The starting design was an antibody Fv modelled against a DUF952 domain-containing protein from Glomeraceae. Its heavy chain lay across the target's strands and a neighbouring loop, while its third light-chain CDR met that same loop. All structures and binding effects described here were inferred by computation, not observed.

Target sequence: MYDFKVNFLYKILLTSHELPPLSSLEIPIPLTPLDKKDGFIHLSNSTQVIQTAVRFFGNEDEILVLKISYNQNGIKENVKWEAPPELEERFPHLYGDLLIKHIIDIVQVKRLKKGGDKGFEWPEGWLET

Starting design: VH: QVQLVQSGAEVKKPGASVKVSCKASGYYYTTKVMNWVRQAPGQGLEWMGEISLLLSPKYYDEKFQGRVTMTRDTSISTAYMELSRLRSDDTAVYYCARSERPQGPDFAYWGQGTTVTVSS VL: DIQMTQSPSFLSASVGDRVTITCRASQSISDSLAWYQQKPEKAPKRLIYKTSSLESGVPSRFSGSGSGTEFTLTISSLQPEDFATYYCQQFLKSPLTFGQGTKLEIK

Backbone model:
Amino acid sequence: MYDFKVNFLYKILLTSHELPPLSSLEIPIPLTPLDKKDGFIHLSNSTQVIQTAVRFFGNEDEILVLKISYNQNGIKENVKWEAPPELEERFPHLYGDLLIKHIIDIVQVKRLKKGGDKGFEWPEGWLET
Amino acid sequence: QVQLVQSGAEVKKPGASVKVSCKASGYYYTTKVMNWVRQAPGQGLEWMGEISLLLSPKYYDEKFQGRVTMTRDTSISTAYMELSRLRSDDTAVYYCARSERPQGPDFAYWGQGTTVTVSS
Amino acid sequence: DIQMTQSPSFLSASVGDRVTITCRASQSISDSLAWYQQKPEKAPKRLIYKTSSLESGVPSRFSGSGSGTEFTLTISSLQPEDFATYYCQQFLKSPLTFGQGTKLEIK
Repeated sequence: MYDFKVNFLYKILLTSHELPPLSSLEIPIPLTPLDKKDGFIHLSNSTQVIQTAVRFFGNEDEILVLKISYNQNGIKENVKWEAPPELEERFPHLYGDLLIKHIIDIVQVKRLKKGGDKGFEWPEGWLET
Repeated sequence: QVQLVQSGAEVKKPGASVKVSCKASGYYYTTKVMNWVRQAPGQGLEWMGEISLLLSPKYYDEKFQGRVTMTRDTSISTAYMELSRLRSDDTAVYYCARSERPQGPDFAYWGQGTTVTVSS
Repeated sequence: DIQMTQSPSFLSASVGDRVTITCRASQSISDSLAWYQQKPEKAPKRLIYKTSSLESGVPSRFSGSGSGTEFTLTISSLQPEDFATYYCQQFLKSPLTFGQGTKLEIK
């Protein structure tokens, strides 16, 4: 169930997060402080990314979201679906680098004032299973 | 459909600067990278650098470092390339070009080109 | 920097001929290669991306192959509208680099 029919994973970054040149496909995206501390890159599926944005980024006016093809070398074989302590839901954790070549799109997503169910205004049709 | 429309031809003297604009119309992702490529008469294509249309990171080929400045104005969907201290060998057609994806700087869309002539 | 070398630089062929243009990279670029067609006084047009993926609207007589350091563009049956200059481009890493071009002329 955890990766059944999963085609895309997502990563939220602060807009202040420095990205390497997008024309250099083999350069890794710098780790966030949390990913560095935990020893893996925290990713989300299409429904989890909405919840993660609301829960952990609700004070940001805008966020960056990376869209990643799940079924590619360096991603699927390095992802473990793990539950945080005291939760049943499993989240995709990438044990390896997230390279520029793994990213199929980047969008900047704006927060809805006073937060609705989603908290942010997602581009129509952009989030895909 | 995405279209890139560039500013018109320029004639400049050596030592001057030129600023070329590239306006994007119709688009489906807000964080596309804009690239600038030039072509001297009878010559091949030469990449100059890139800028994100939304986030403003910019990376230049070392050949142009210190002479080129790439900027953008997201409110009018326009990218700019300014080349300073012009020489006669900067005479070229200057193109803006973009990919659909941030990880694939293969250029799906090209502007029509802006001819810059540098002569005394 | 990754250097891209095209061969031949100039090619003369007849309508109906099979034409092959090669592109070599100075180091592996995996499959991160695109092919462009440029007609006189026009901007380049992307034909193929990621070595072999045909751009929408490009005739099926165009094909691309290769990997690593050696790549080819093939036109299976040359048409009059195919005379142009063709460029390969690596897009693995900055600075992005193009081959020097192949000018294809009709006999």

Residues are numbered sequentially along each chain, not by an antibody scheme. Mutations were carried forward only when they improved the prediction.

Trial 1 made heavy-chain E50V in CDR-H2, where the glutamate had hydrogen-bonded to target S23 and to the backbone of L22 and S23. With valine in place, the binder was predicted to hold the target more loosely. No reliable pose emerged, but valine cannot make those side-chain bonds and probably left the target's polar groups without a partner.

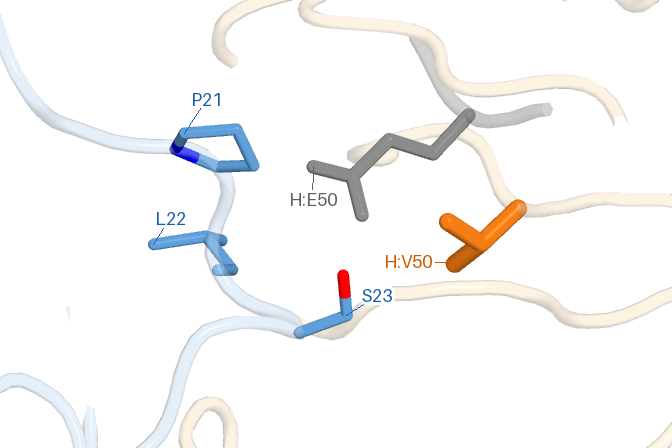
Heavy-chain E50V is shown with the old side chain in gray, the new one in orange and target P21, L22 and S23 in blue. Only one of the repeated predictions is pictured each time, with dashes for its possible hydrogen bonds; the text counts only contacts that most of the models share.

Trial 2 made heavy-chain P105L in CDR-H3, replacing a proline that rested against target S23 and L25. The modelled interaction was essentially undisturbed. Leucine kept only the L25 contact and nearby contacts shuffled, suggesting that either nonpolar residue would serve.

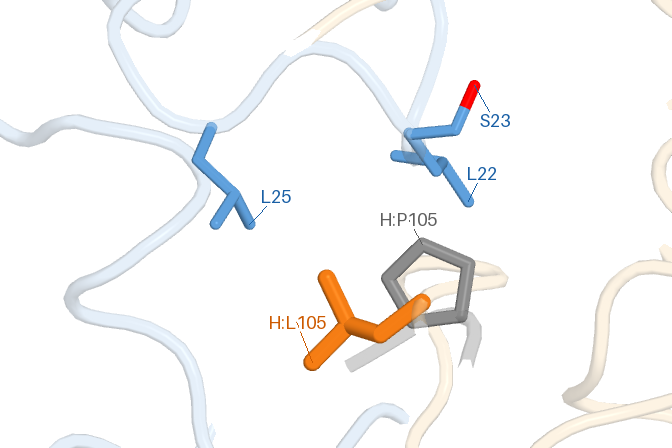
Heavy-chain P105L is shown beside target L22, S23 and L25.

Trial 3 combined heavy-chain L54T and Y59M. The leucine had touched target Q108, while the tyrosine had lain against target P20 and P21 and hydrogen-bonded to the L19 backbone. The computed verdict on binding was unfavorable. No dependable pose was available to explain it. Losing an aromatic ring beside the prolines may have mattered, but either mutation could have been responsible.

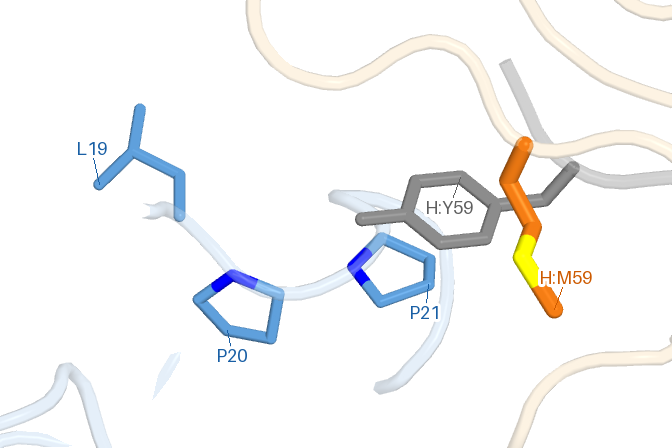
Heavy-chain Y59M is shown beside target L19, P20 and P21.

Trial 4 paired heavy-chain T30L, at a position without steady target contact, with light-chain F91Y, where the phenylalanine met target L25. Relative to the running best, the pair lowered predicted affinity. The pose was uncertain, so the cost could not be traced to the larger leucine or the added hydroxyl.

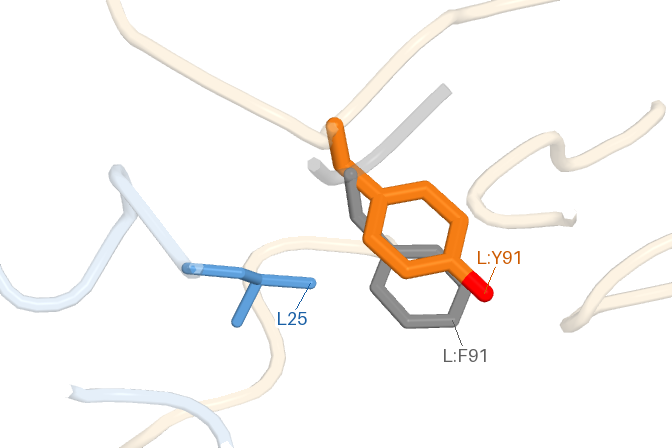
Light-chain F91Y is shown beside target L25.

Trial 5 made heavy-chain L54N and P102H together with light-chain K93F. The old residues had touched target Q108, the I104–I106 stretch and S24, respectively. The prediction read as a probable loss in affinity. With three changes in chemistry and no trustworthy pose, the cause remained open.

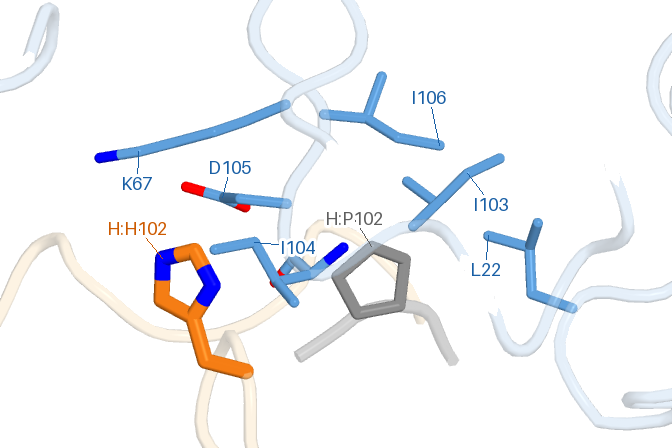
Heavy-chain P102H is laid onto the earlier design's pose, with target L22, K67 and I103–I106.

Trial 6 made heavy-chain S52F in CDR-H2, where the serine had no lasting contact with the target. Once phenylalanine was adopted, the binder was predicted to bind far more tightly, and this became the running best. The ring reached target L19, L22, L64 and I106, and heavy-chain L55 picked up target T15, although heavy-chain Q103 lost some contacts. The likely reason for the gain was burial of a hydrophobic patch, spanning loop and strands, that serine was too small and polar to cover.

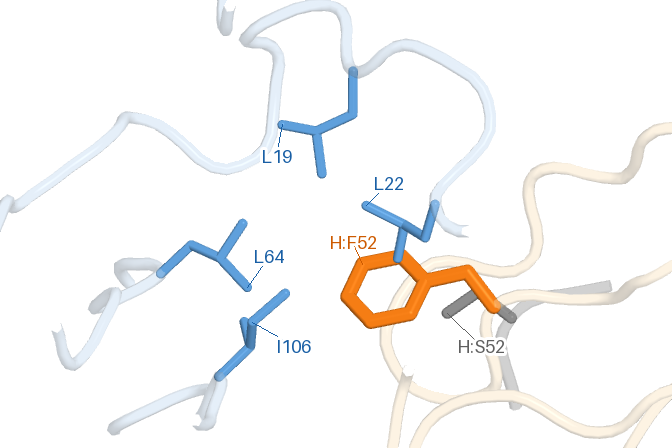
Heavy-chain S52F is shown with target L19, L22, L64 and I106.

Trial 7 made light-chain F91N and L92A in CDR-L3. The phenylalanine had leaned on target L25, while the leucine had touched target E26 and shared a backbone hydrogen bond with L25. The pair reinforced the modelled interaction and was kept. Both new residues bonded backbone to backbone with target L25, and the alanine also did so with E26. The pose shifted, bringing heavy-chain N35 into a hydrogen bond with target S23 and moving heavy-chain F52 off target I106. Smaller side chains may have let the backbones pair more closely, though neither mutation was tested alone.

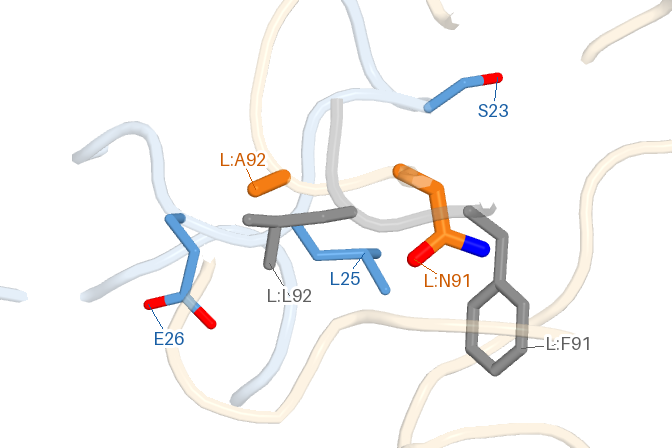
Light-chain F91N and L92A are shown with target S23, L25 and E26.

Trial 8 made heavy-chain P57R and P102F. The first proline had no steady target contact, and the second now only grazed target L25, I100, K101 and I103. The predicted effect on binding was favorable, and both were carried forward. Arginine hydrogen-bonded to the backbone of target T15 and H17, while phenylalanine covered target L22 and I103–I106. Heavy-chain K32 also gained a salt bridge with target D105, and heavy-chain L54 moved from target Q108 to I106 and V107. The new polar bonds, the broader nonpolar packing or both could explain the gain.

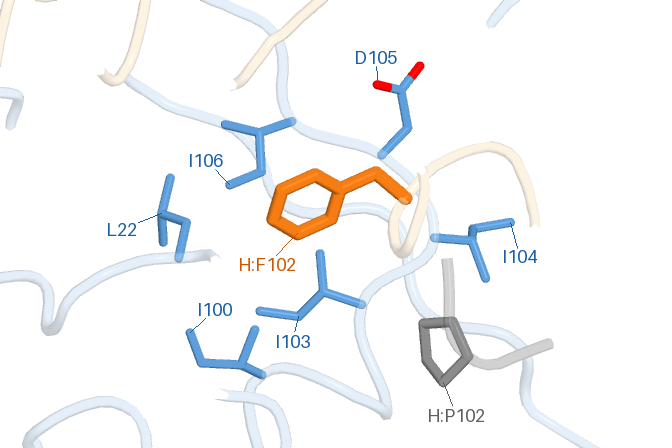
Heavy-chain P102F is shown with target L22, I100 and I103–I106, with the old binder laid onto the new pose.

Trial 9 combined heavy-chain S99L with light-chain I29V and K93S. The serine had made no consistent contact, the isoleucine had brushed target E26, and the lysine had rested on target I27. Against the running best, the trio raised predicted affinity and was retained. Leucine still made no steady contact, valine still brushed target E26, and the new serine only skimmed target S24 and I27. Heavy-chain Q103 gained a contact with target D105, but these small changes did not clearly explain the result.

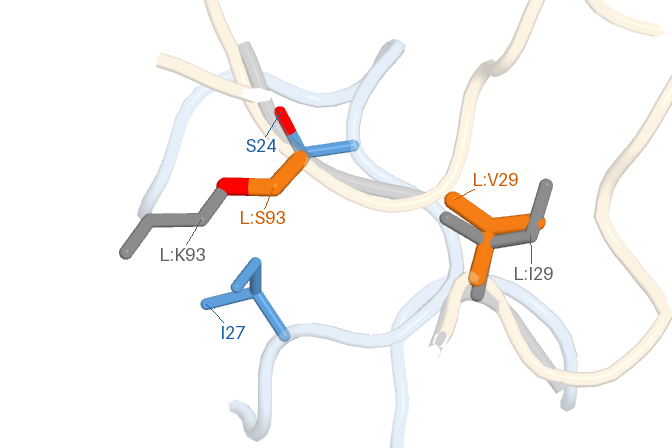
Light-chain K93S and I29V are shown with target S24 and I27.

Trial 10 made heavy-chain Q103N and light-chain N91Q. The glutamine had paired its backbone with target I104 and touched D105, while the asparagine had both paired with and touched target L25. The prediction suggested no real difference in affinity. The replacements kept all these contacts, probably because main-chain bonds depend little on a modest change in side-chain length.

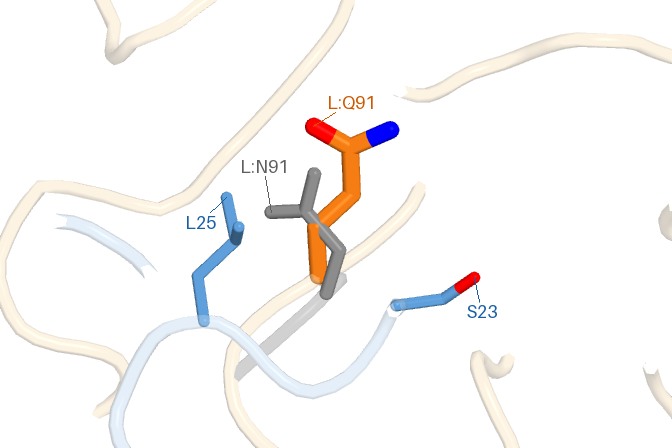
Light-chain N91Q is shown with target S23 and L25.

Trial 11 made light-chain V29L and S93T, where the valine had lightly touched target E26 and the serine had skimmed S24 and I27. With both in place, the binder was expected to bind much as before. Leucine stayed at the margin and threonine settled against target I27, suggesting that these conservative swaps had little to offer at the rim.

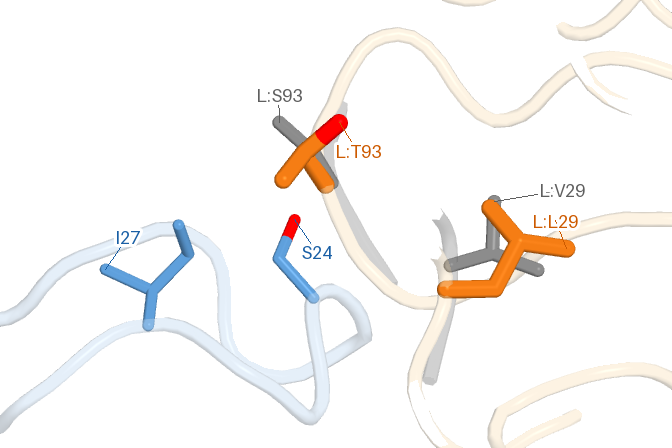
Light-chain S93T and V29L are shown with target S24 and I27.

Trial 12 made light-chain N91D and S94G. The asparagine had held target L25, while the serine had touched target P21 and bonded to S24 through both side chain and backbone. The computed interaction was largely unaffected. Aspartate preserved the contacts with target L25 and glycine kept only the backbone bond to target S24, implying that the serine side chain was dispensable in this combination.

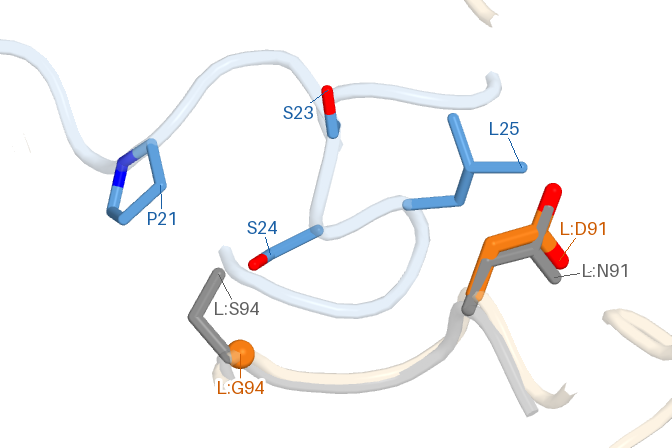
Light-chain N91D and S94G are shown with target P21, S23, S24 and L25.

Trial 13 made heavy-chain L54V, shortening a side chain that lay against target I106 and V107. The call on predicted binding was neutral. Valine touched target Q108 instead, so one contact along the strand apparently substituted for the others.

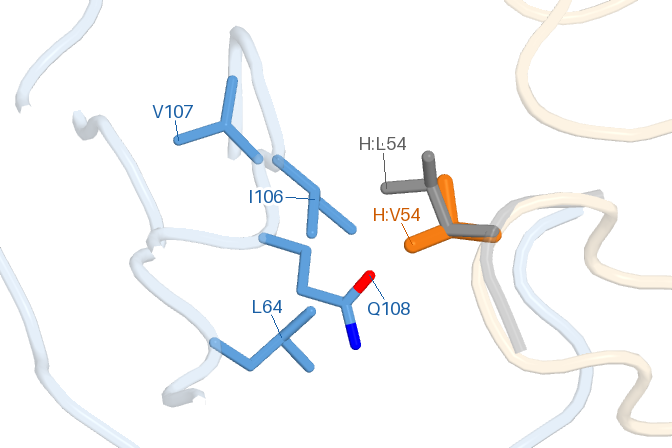
Heavy-chain L54V is shown with target L64, I106, V107 and Q108.

Trial 14 paired heavy-chain Y59F with light-chain S94F. Both old residues had touched target P21, and the serine had also hydrogen-bonded to target S24. Predicted affinity stayed near that of the running best. Heavy-chain F59 lay against target P20 and P21, suggesting that the ring sufficed without its hydroxyl. Light-chain F94 kept target P21 but lost its bonds to S24, for which a new backbone bond from light-chain S93 may have compensated.

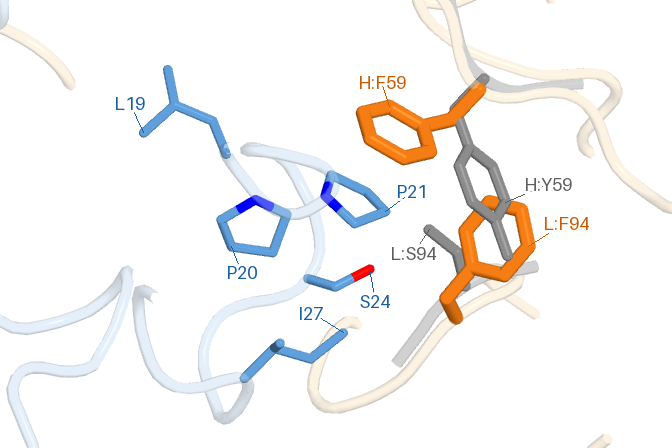
Heavy-chain Y59F and light-chain S94F are shown with target L19, P20, P21, S24 and I27.

The overall best was the design from trial 9, carrying heavy-chain S52F, P57R, S99L and P102F and light-chain I29V, F91N, L92A and K93S. It had a confidently modelled interface and was predicted to bind far better than the starting design.

Final design: VH: QVQLVQSGAEVKKPGASVKVSCKASGYYYTTKVMNWVRQAPGQGLEWMGEIFLLLSRKYYDEKFQGRVTMTRDTSISTAYMELSRLRSDDTAVYYCARLERFQGPDFAYWGQGTTVTVSS VL: DIQMTQSPSFLSASVGDRVTITCRASQSVSDSLAWYQQKPEKAPKRLIYKTSSLESGVPSRFSGSGSGTEFTLTISSLQPEDFATYYCQQNASSPLTFGQGTKLEIK

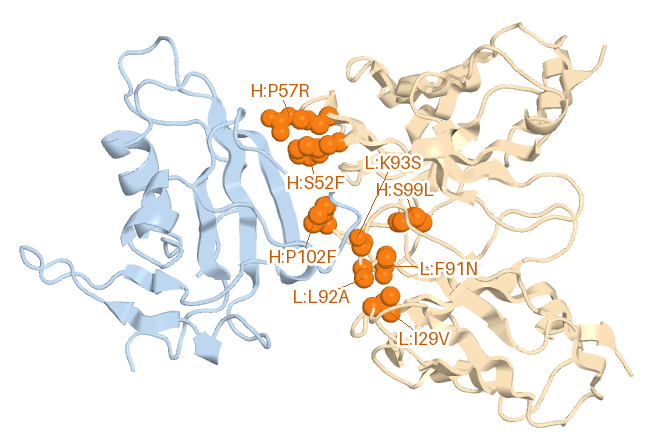
The final complex is shown with the target in pale blue, the binder in pale orange and the side chains that differ from the start as orange spheres.

Against this target, the predictions favored aromatic cover for the hydrophobic surface around target L19, L22 and I103–I106. The clearest case was heavy-chain F52, while heavy-chain F102 helped as part of a pair with R57, whose long side chain reached the target backbone. They also favored polar partners for the target's L22–E26 loop: heavy-chain E50 and N35 at target S23, and backbone pairing from light-chain positions 91 and 92. There, asparagine, glutamine or aspartate served at 91, with a small alanine at 92. Light-chain position 94 tolerated very different sizes, and heavy-chain position 54 accepted leucine or valine.

The plainest change to avoid was replacing heavy-chain E50 with a nonpolar residue such as valine. Polar residues at heavy-chain 54, heavy-chain L30, M59 and H102, and light-chain Y91 and F93 deserved caution too, though each was disfavored only in combination with other mutations.